User: The target is a PEP-utilising enzyme mobile domain-containing protein from the Patescibacteria group: MQFKGISACPGKASGLVCIINHTDQFAHCTEENIVLLNQVKPNAALAKKVKAILAVHGGVTSHAAIVARENNKPAIVGLSEEILWKIKNGDMVEVDAEKGIVRKID

The starting binder is a nanobody, numbered sequentially along its chain: DVQLQASGGGSVQAGGSLRLSCVASQNLTDDNDVGWYRQVPGSQRERVALIYRRAKVYAGSVEGRFTISRDNAKNSIYLQMNNLKPEDSAVYYCRAHIGRDYWGQGTQVTVSS

Here is the predicted structure of the unmutated complex.
Amino acid sequence: MQFKGISACPGKASGLVCIINHTDQFAHCTEENIVLLNQVKPNAALAKKVKAILAVHGGVTSHAAIVARENNKPAIVGLSEEILWKIKNGDMVEVDAEKGIVRKID
Amino acid sequence: DVQLQASGGGSVQAGGSLRLSCVASQNLTDDNDVGWYRQVPGSQRERVALIYRRAKVYAGSVEGRFTISRDNAKNSIYLQMNNLKPEDSAVYYCRAHIGRDYWGQGTQVTVSS
């Protein structure tokens, strides 16, 4: 199962998904995580901590995209809201940010 | 280490125009975020405009009046500011992200009514 978005910062990563709907959930994510932002603006601390940044909606000049590049973190933005229905916290994903592809493992 | 030199500020009456320039000491590419920020005393710097590859974003207060551009052959970043308003008065700083953030020293823009 794959999802396509816009490459905001190149790189590849694999990890467990951490879905963020509010900024007080940033503490739920760890260094093992790939964060999936549901229209929440990340900060530098979150960006440095996680393996990659995925964002629902937005483009290459969105706040999430800018923060990802500032921290040299692989990132895909402009993902459809569909991903929120098909990916759950703790799912394993592969991110190819160069191609703008997120793949659910298993 | 990268140095950024900003210029083109000055005093202008409301409705006027200014063009800011920023020259980097190293090569810029389209994959380097570049932008202009501004700061009034007592406030944090705010993003005015940013360009990444061909995409641009502006603060809502300047959209339609300001245009950011880049010329990689000259290692330069520009901000064309049209229809200037007194609230645009600030120190303007250029920024480039080349593995890390680099900032210019700033250029003062003063718009009188």

Where does it sit?

Model: All structures and binding outcomes here are computed, not measured. The nanobody covers a target helix bearing I66, R69 and E70, plus loop residues V60, T61 and N72. Its CDR1 faces R69, CDR2 covers V60, T61 and I66, and CDR3 meets R69, E70 and N72.

User: What do D33M and G99Y do to the nanobody?

Model: They are predicted to weaken binding greatly, and no reliable pose emerges. D33 in CDR1 forms a salt bridge with target R69, which methionine cannot replace. G99 in CDR3 hydrogen-bonds to target N72 through its backbone, which tyrosine might distort.

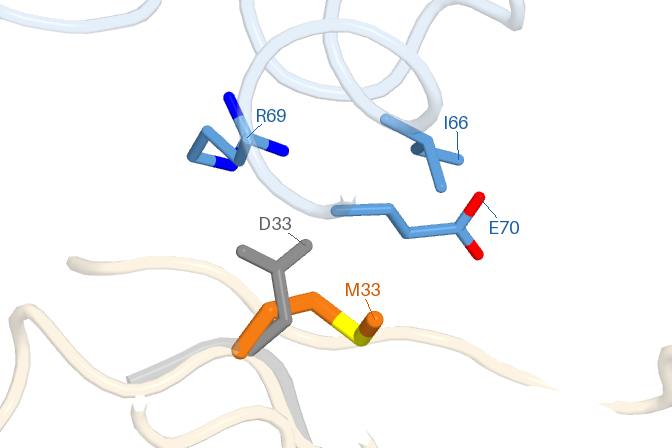
D33M overlaid on the earlier pose near I66, R69 and E70, with the old side chain gray, the new orange and target residues blue. Only one of the repeated predictions is pictured each time, with dashes for its possible hydrogen bonds; a bond that most other predictions lack is treated as absent in the text.

User: And A55V with G99Y?

Model: This mutant is a far poorer predicted binder, with no dependable placement. A55 in CDR2 only grazes target V60 and T61. G99Y is common to both mutants so far, making it a suspect, though it never appears alone.

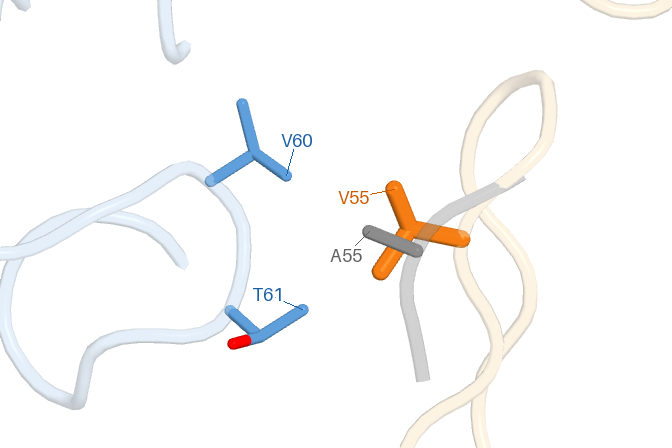
A55V beside target V60 and T61.

User: What about Y52R and D101N?

Model: Predicted binding is about unchanged, but the pose differs. Position 52 in CDR2 leaves target V60 and R69 to hydrogen-bond with the G78 backbone and rest on S80. Position 101 in CDR3, formerly near the like-charged target E70, now hydrogen-bonds to Q39. The starting design remains the running best.

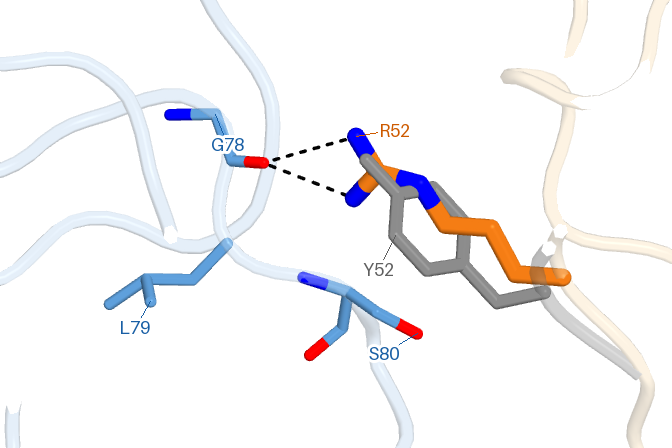
Y52R near target G78, L79 and S80, with the old binder overlaid on the new pose.

User: How do L50R, Y52L and R95N fare?

Model: They are expected to reduce affinity sharply, leaving the pose uncertain. L50 in CDR2 lies against target I66, a greasy partner ill suited to arginine. Leucine lacks the ring Y52 sets on V60 and R69, and asparagine cannot keep the salt bridge from CDR3's R95 to target E70. Any of these could matter.

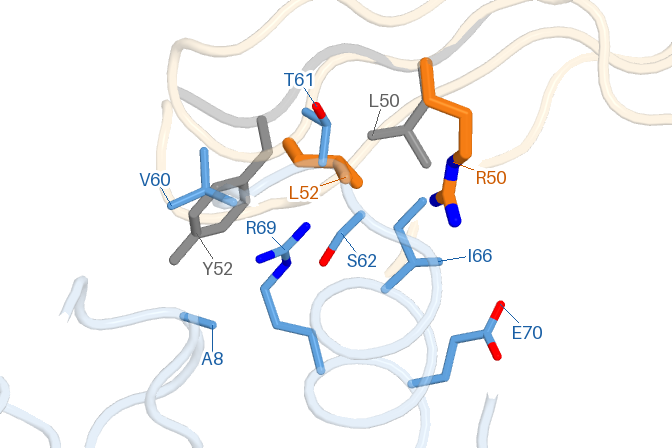
Y52L and L50R overlaid on the earlier pose near target V60, T61, I66 and R69.

User: What happens with Y52D, A55V and D101S?

Model: Binding is predicted to weaken severely, with no trustworthy pose. Serine removes a negative charge near target E70, but aspartate puts one where Y52 covers the hydrophobic V60. That may be costly, though the effects, including that of A55V, cannot be separated.

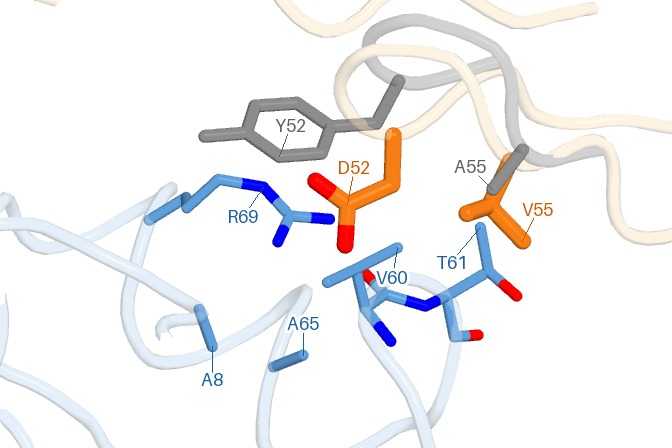
Y52D and A55V overlaid on the earlier pose near target V60, T61 and R69.

User: And D33Q with H97Q?

Model: The result is a much poorer predicted binder that finds no clear position. Glutamine cannot form D33's salt bridge to target R69. It also lacks the ring of CDR3's H97, which lies against R69 and E70 and hydrogen-bonds to N72 and the R69 backbone.

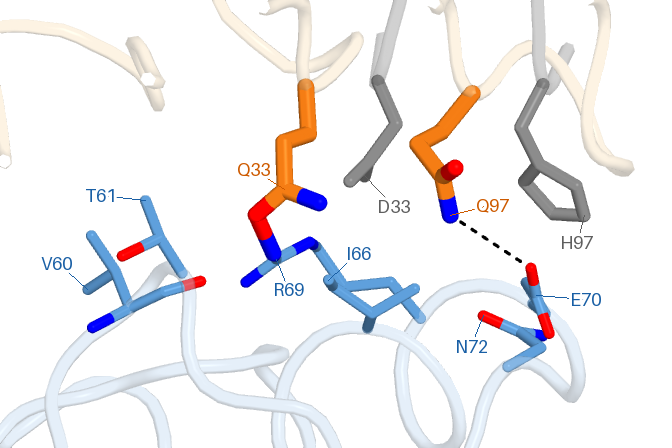
H97Q and D33Q near target R69, E70 and N72.

User: What about K56I and H97W?

Model: A large loss of affinity is expected, and the placement is unresolved. K56 in CDR2 only brushes target T61. Tryptophan may be unable to reproduce H97's hydrogen bonds in this setting, but K56I could also contribute.

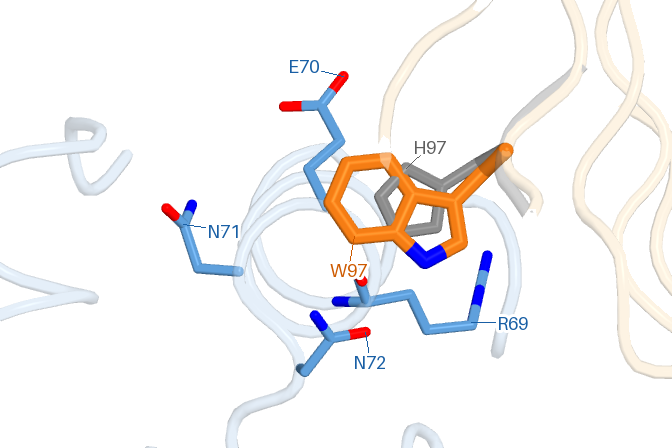
H97W overlaid on the earlier pose near target R69, E70 and N72.

User: How about R95S and D101E?

Model: This pair is predicted to weaken binding greatly, with no credible pose. It removes R95's salt bridge to target E70 while keeping a negative charge at 101, plausibly leaving repulsion uncompensated.

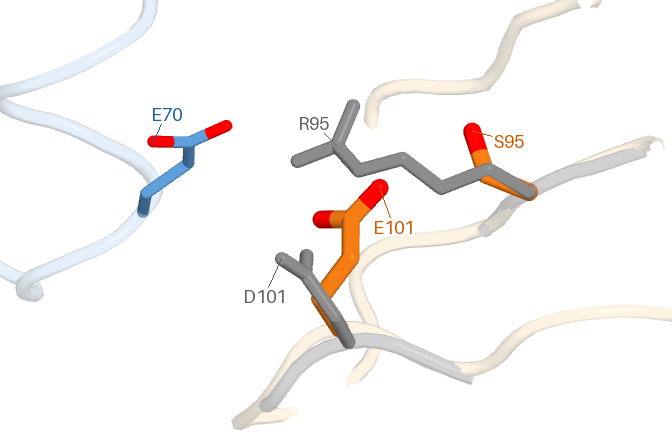
D101E and R95S overlaid on the earlier pose near target E70.

User: What do R54K, V57I and D101S give?

Model: They give a better predicted binder, which becomes the running best. Instead of an acid near target E70, S101 offers a hydrogen bond to the R69 backbone and, through its own backbone, to N72. In CDR2, position 54 still has no lasting contact, and I57 skims T61 and I66 where valine rested on T61.

The interface also rearranges. Framework Y37 now packs against and hydrogen-bonds to target E70, and Y52 gains T61. R95 loses its salt bridge, while H97 loses its E70 contact and its bond to the R69 backbone. D101S is the likeliest contributor, but it is not isolated and did not rescue the Y52D mutant.

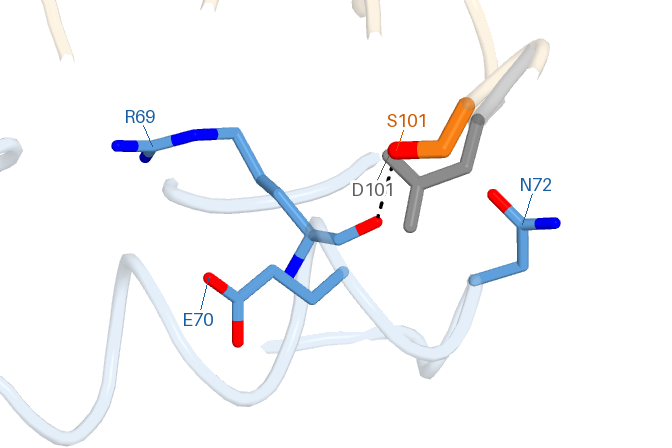
D101S near target R69, E70 and N72, with the old binder overlaid on the new pose.

User: On that background, what about D31G and H97W?

Model: Affinity is expected to fall steeply, and no pose is well supported. H97 rests on target R69, whereas D31 in CDR1 has no persistent contact. Glycine might loosen that loop, but the contacts do not settle the cause.

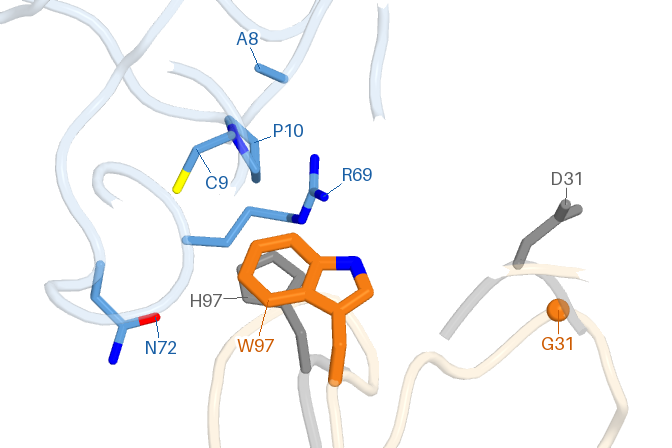
H97W and D31G near target C9, P10, R69 and N72.

User: And L50F, Y52K and A55L?

Model: Predicted binding stays about level, in a different pose. These CDR2 positions leave target I66, V60 and T61. F50 lies on E81, E82 and W85, K52 grazes S80, and L55 meets E82. As with Y52R, a positive residue at 52 accompanies relocation. The running best stays.

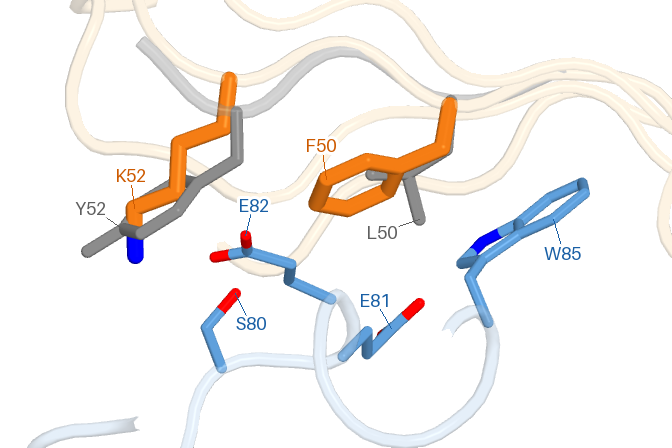
L50F and Y52K near target S80, E81, E82 and W85, with the old binder overlaid on the new pose.

User: What about D31G with H97Y?

Model: This is a far poorer predicted binder, without a reliable pose. Tyrosine could in principle cover target R69 as histidine does. Both D31G mutants fare badly, but both also change 97, so the cause remains open.

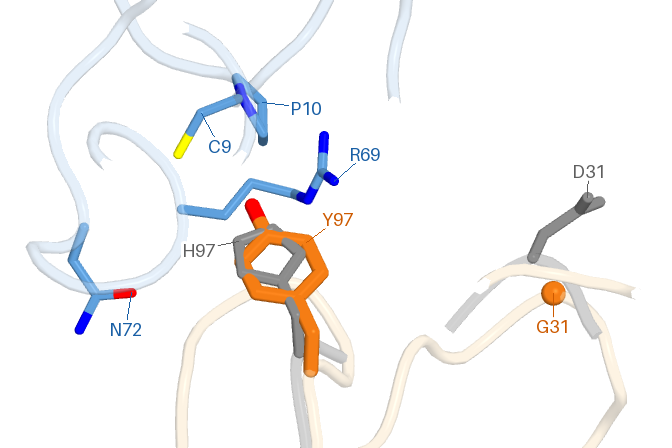
H97Y and D31G near target C9, P10, R69 and N72.

User: And V34Q with H97W?

Model: These are expected to enhance affinity, and both join the running best. W97 keeps histidine's contact with target R69 and extends to C9 on a strand and P10 in a loop, surfaces suited to a broad ring. Nanobody N32 now lies against and hydrogen-bonds to R69, and framework W103 bonds to the E70 backbone, though D33 stops packing against R69.

Position 34 in CDR1 has no stable contact before or after. Since H97W fares badly in two other mutants, its value apparently depends on context, perhaps CDR1's shape.

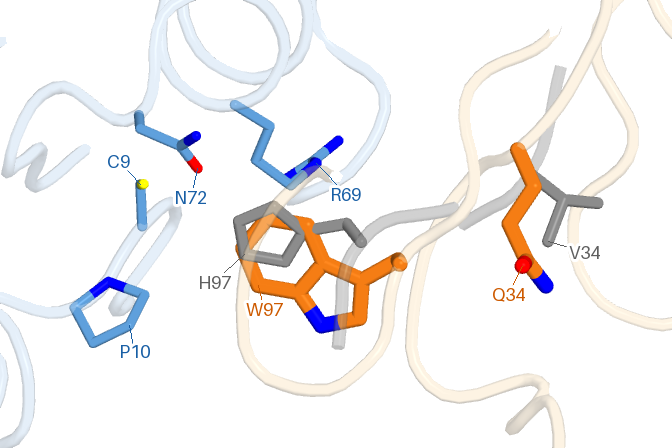
H97W and V34Q near target C9, P10, R69 and N72.

User: What do N32G and Y52F do?

Model: They are predicted to strengthen binding and are carried forward. F52 covers target V60 and T61 as tyrosine does, so the hydroxyl seems dispensable. G32 in CDR1 gives up asparagine's hydrogen bond and only brushes R69. The contacts do not explain the gain.

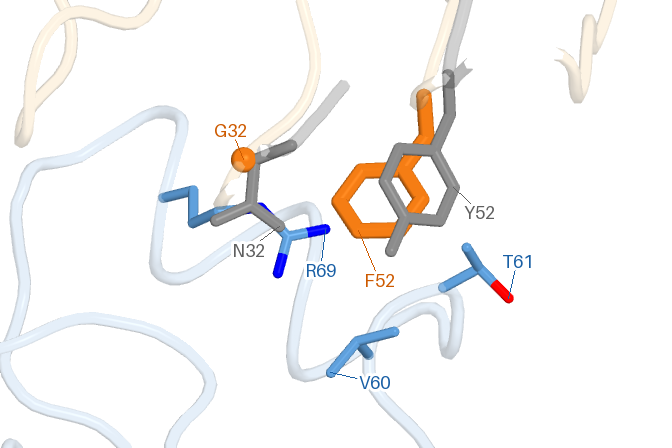
Y52F and N32G near target V60, T61 and R69.

User: How about G32N, F52Y and W97R?

Model: That mutant is a much poorer predicted binder. R97 only skims target C9, P10, R69 and N72, and framework W103 stops packing on E70. N32 makes no lasting contact, while Y52 covers V60, T61 and R69. The first two mutations restore the previous running best, so W97R probably adds to the loss, perhaps by placing a positive charge beside R69.

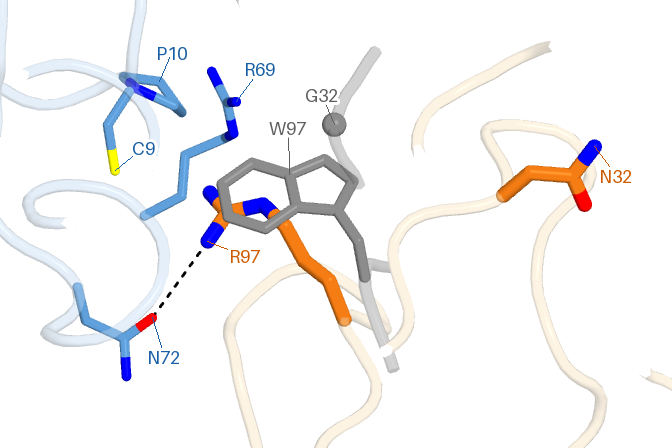
W97R and G32N near target C9, P10, R69 and N72.

User: And F52Y with W97Y?

Model: They are expected to reduce affinity substantially. Position 52 keeps target V60 and T61, but Y97 holds only R69, losing C9 and P10. The smaller ring's shorter reach is a likely reason, although F52Y may contribute.

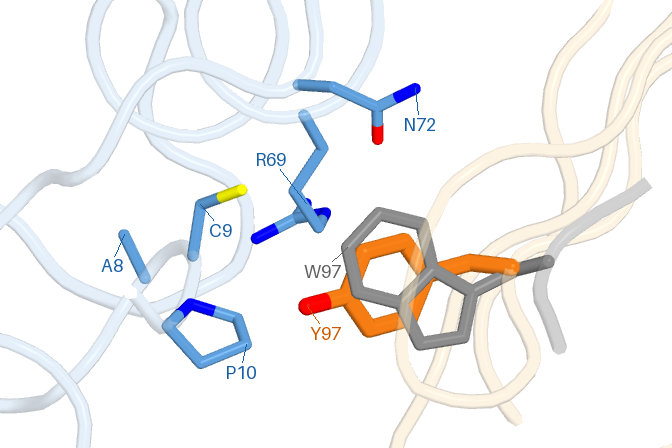
W97Y near target C9, P10, R69 and N72.

User: Which design is best overall?

Model: The one carrying N32G, V34Q, Y52F, R54K, V57I, H97W and D101S. It is a far better predicted binder than the start, with a confidently modelled interface: DVQLQASGGGSVQAGGSLRLSCVASQNLTDDGDQGWYRQVPGSQRERVALIFRKAKIYAGSVEGRFTISRDNAKNSIYLQMNNLKPEDSAVYYCRAWIGRSYWGQGTQVTVSS

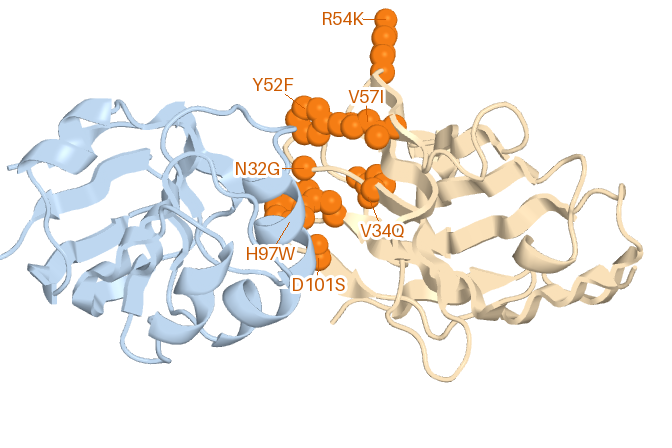
The final complex, with the target pale blue, the binder pale orange and side chains differing from the start as orange spheres.

User: What does this target want from a binder?

Model: The predictions favor hydrophobic cover on both sides of a charged center. Tryptophan at nanobody position 97 spans target C9, P10 and R69, at least alongside Q34. F52 covers V60 and T61, and L50 meets I66.

In the center, the acidic D33 pairs with target R69. Target E70 takes a salt bridge from framework R47, which also rests on I66, a hydrogen bond from Y37, and packing from R95 and W103. A small, neutral S101 bonds to the R69 backbone and N72, and R100 lies against N72.

The predictions disfavor an acid at 101, charged residues at 50 or 52, and arginine or tyrosine in place of W97. Mutants that replace D31, D33, R95 or G99 also fare poorly. Every mutant combines changes, so these preferences are inferences rather than single-residue rules.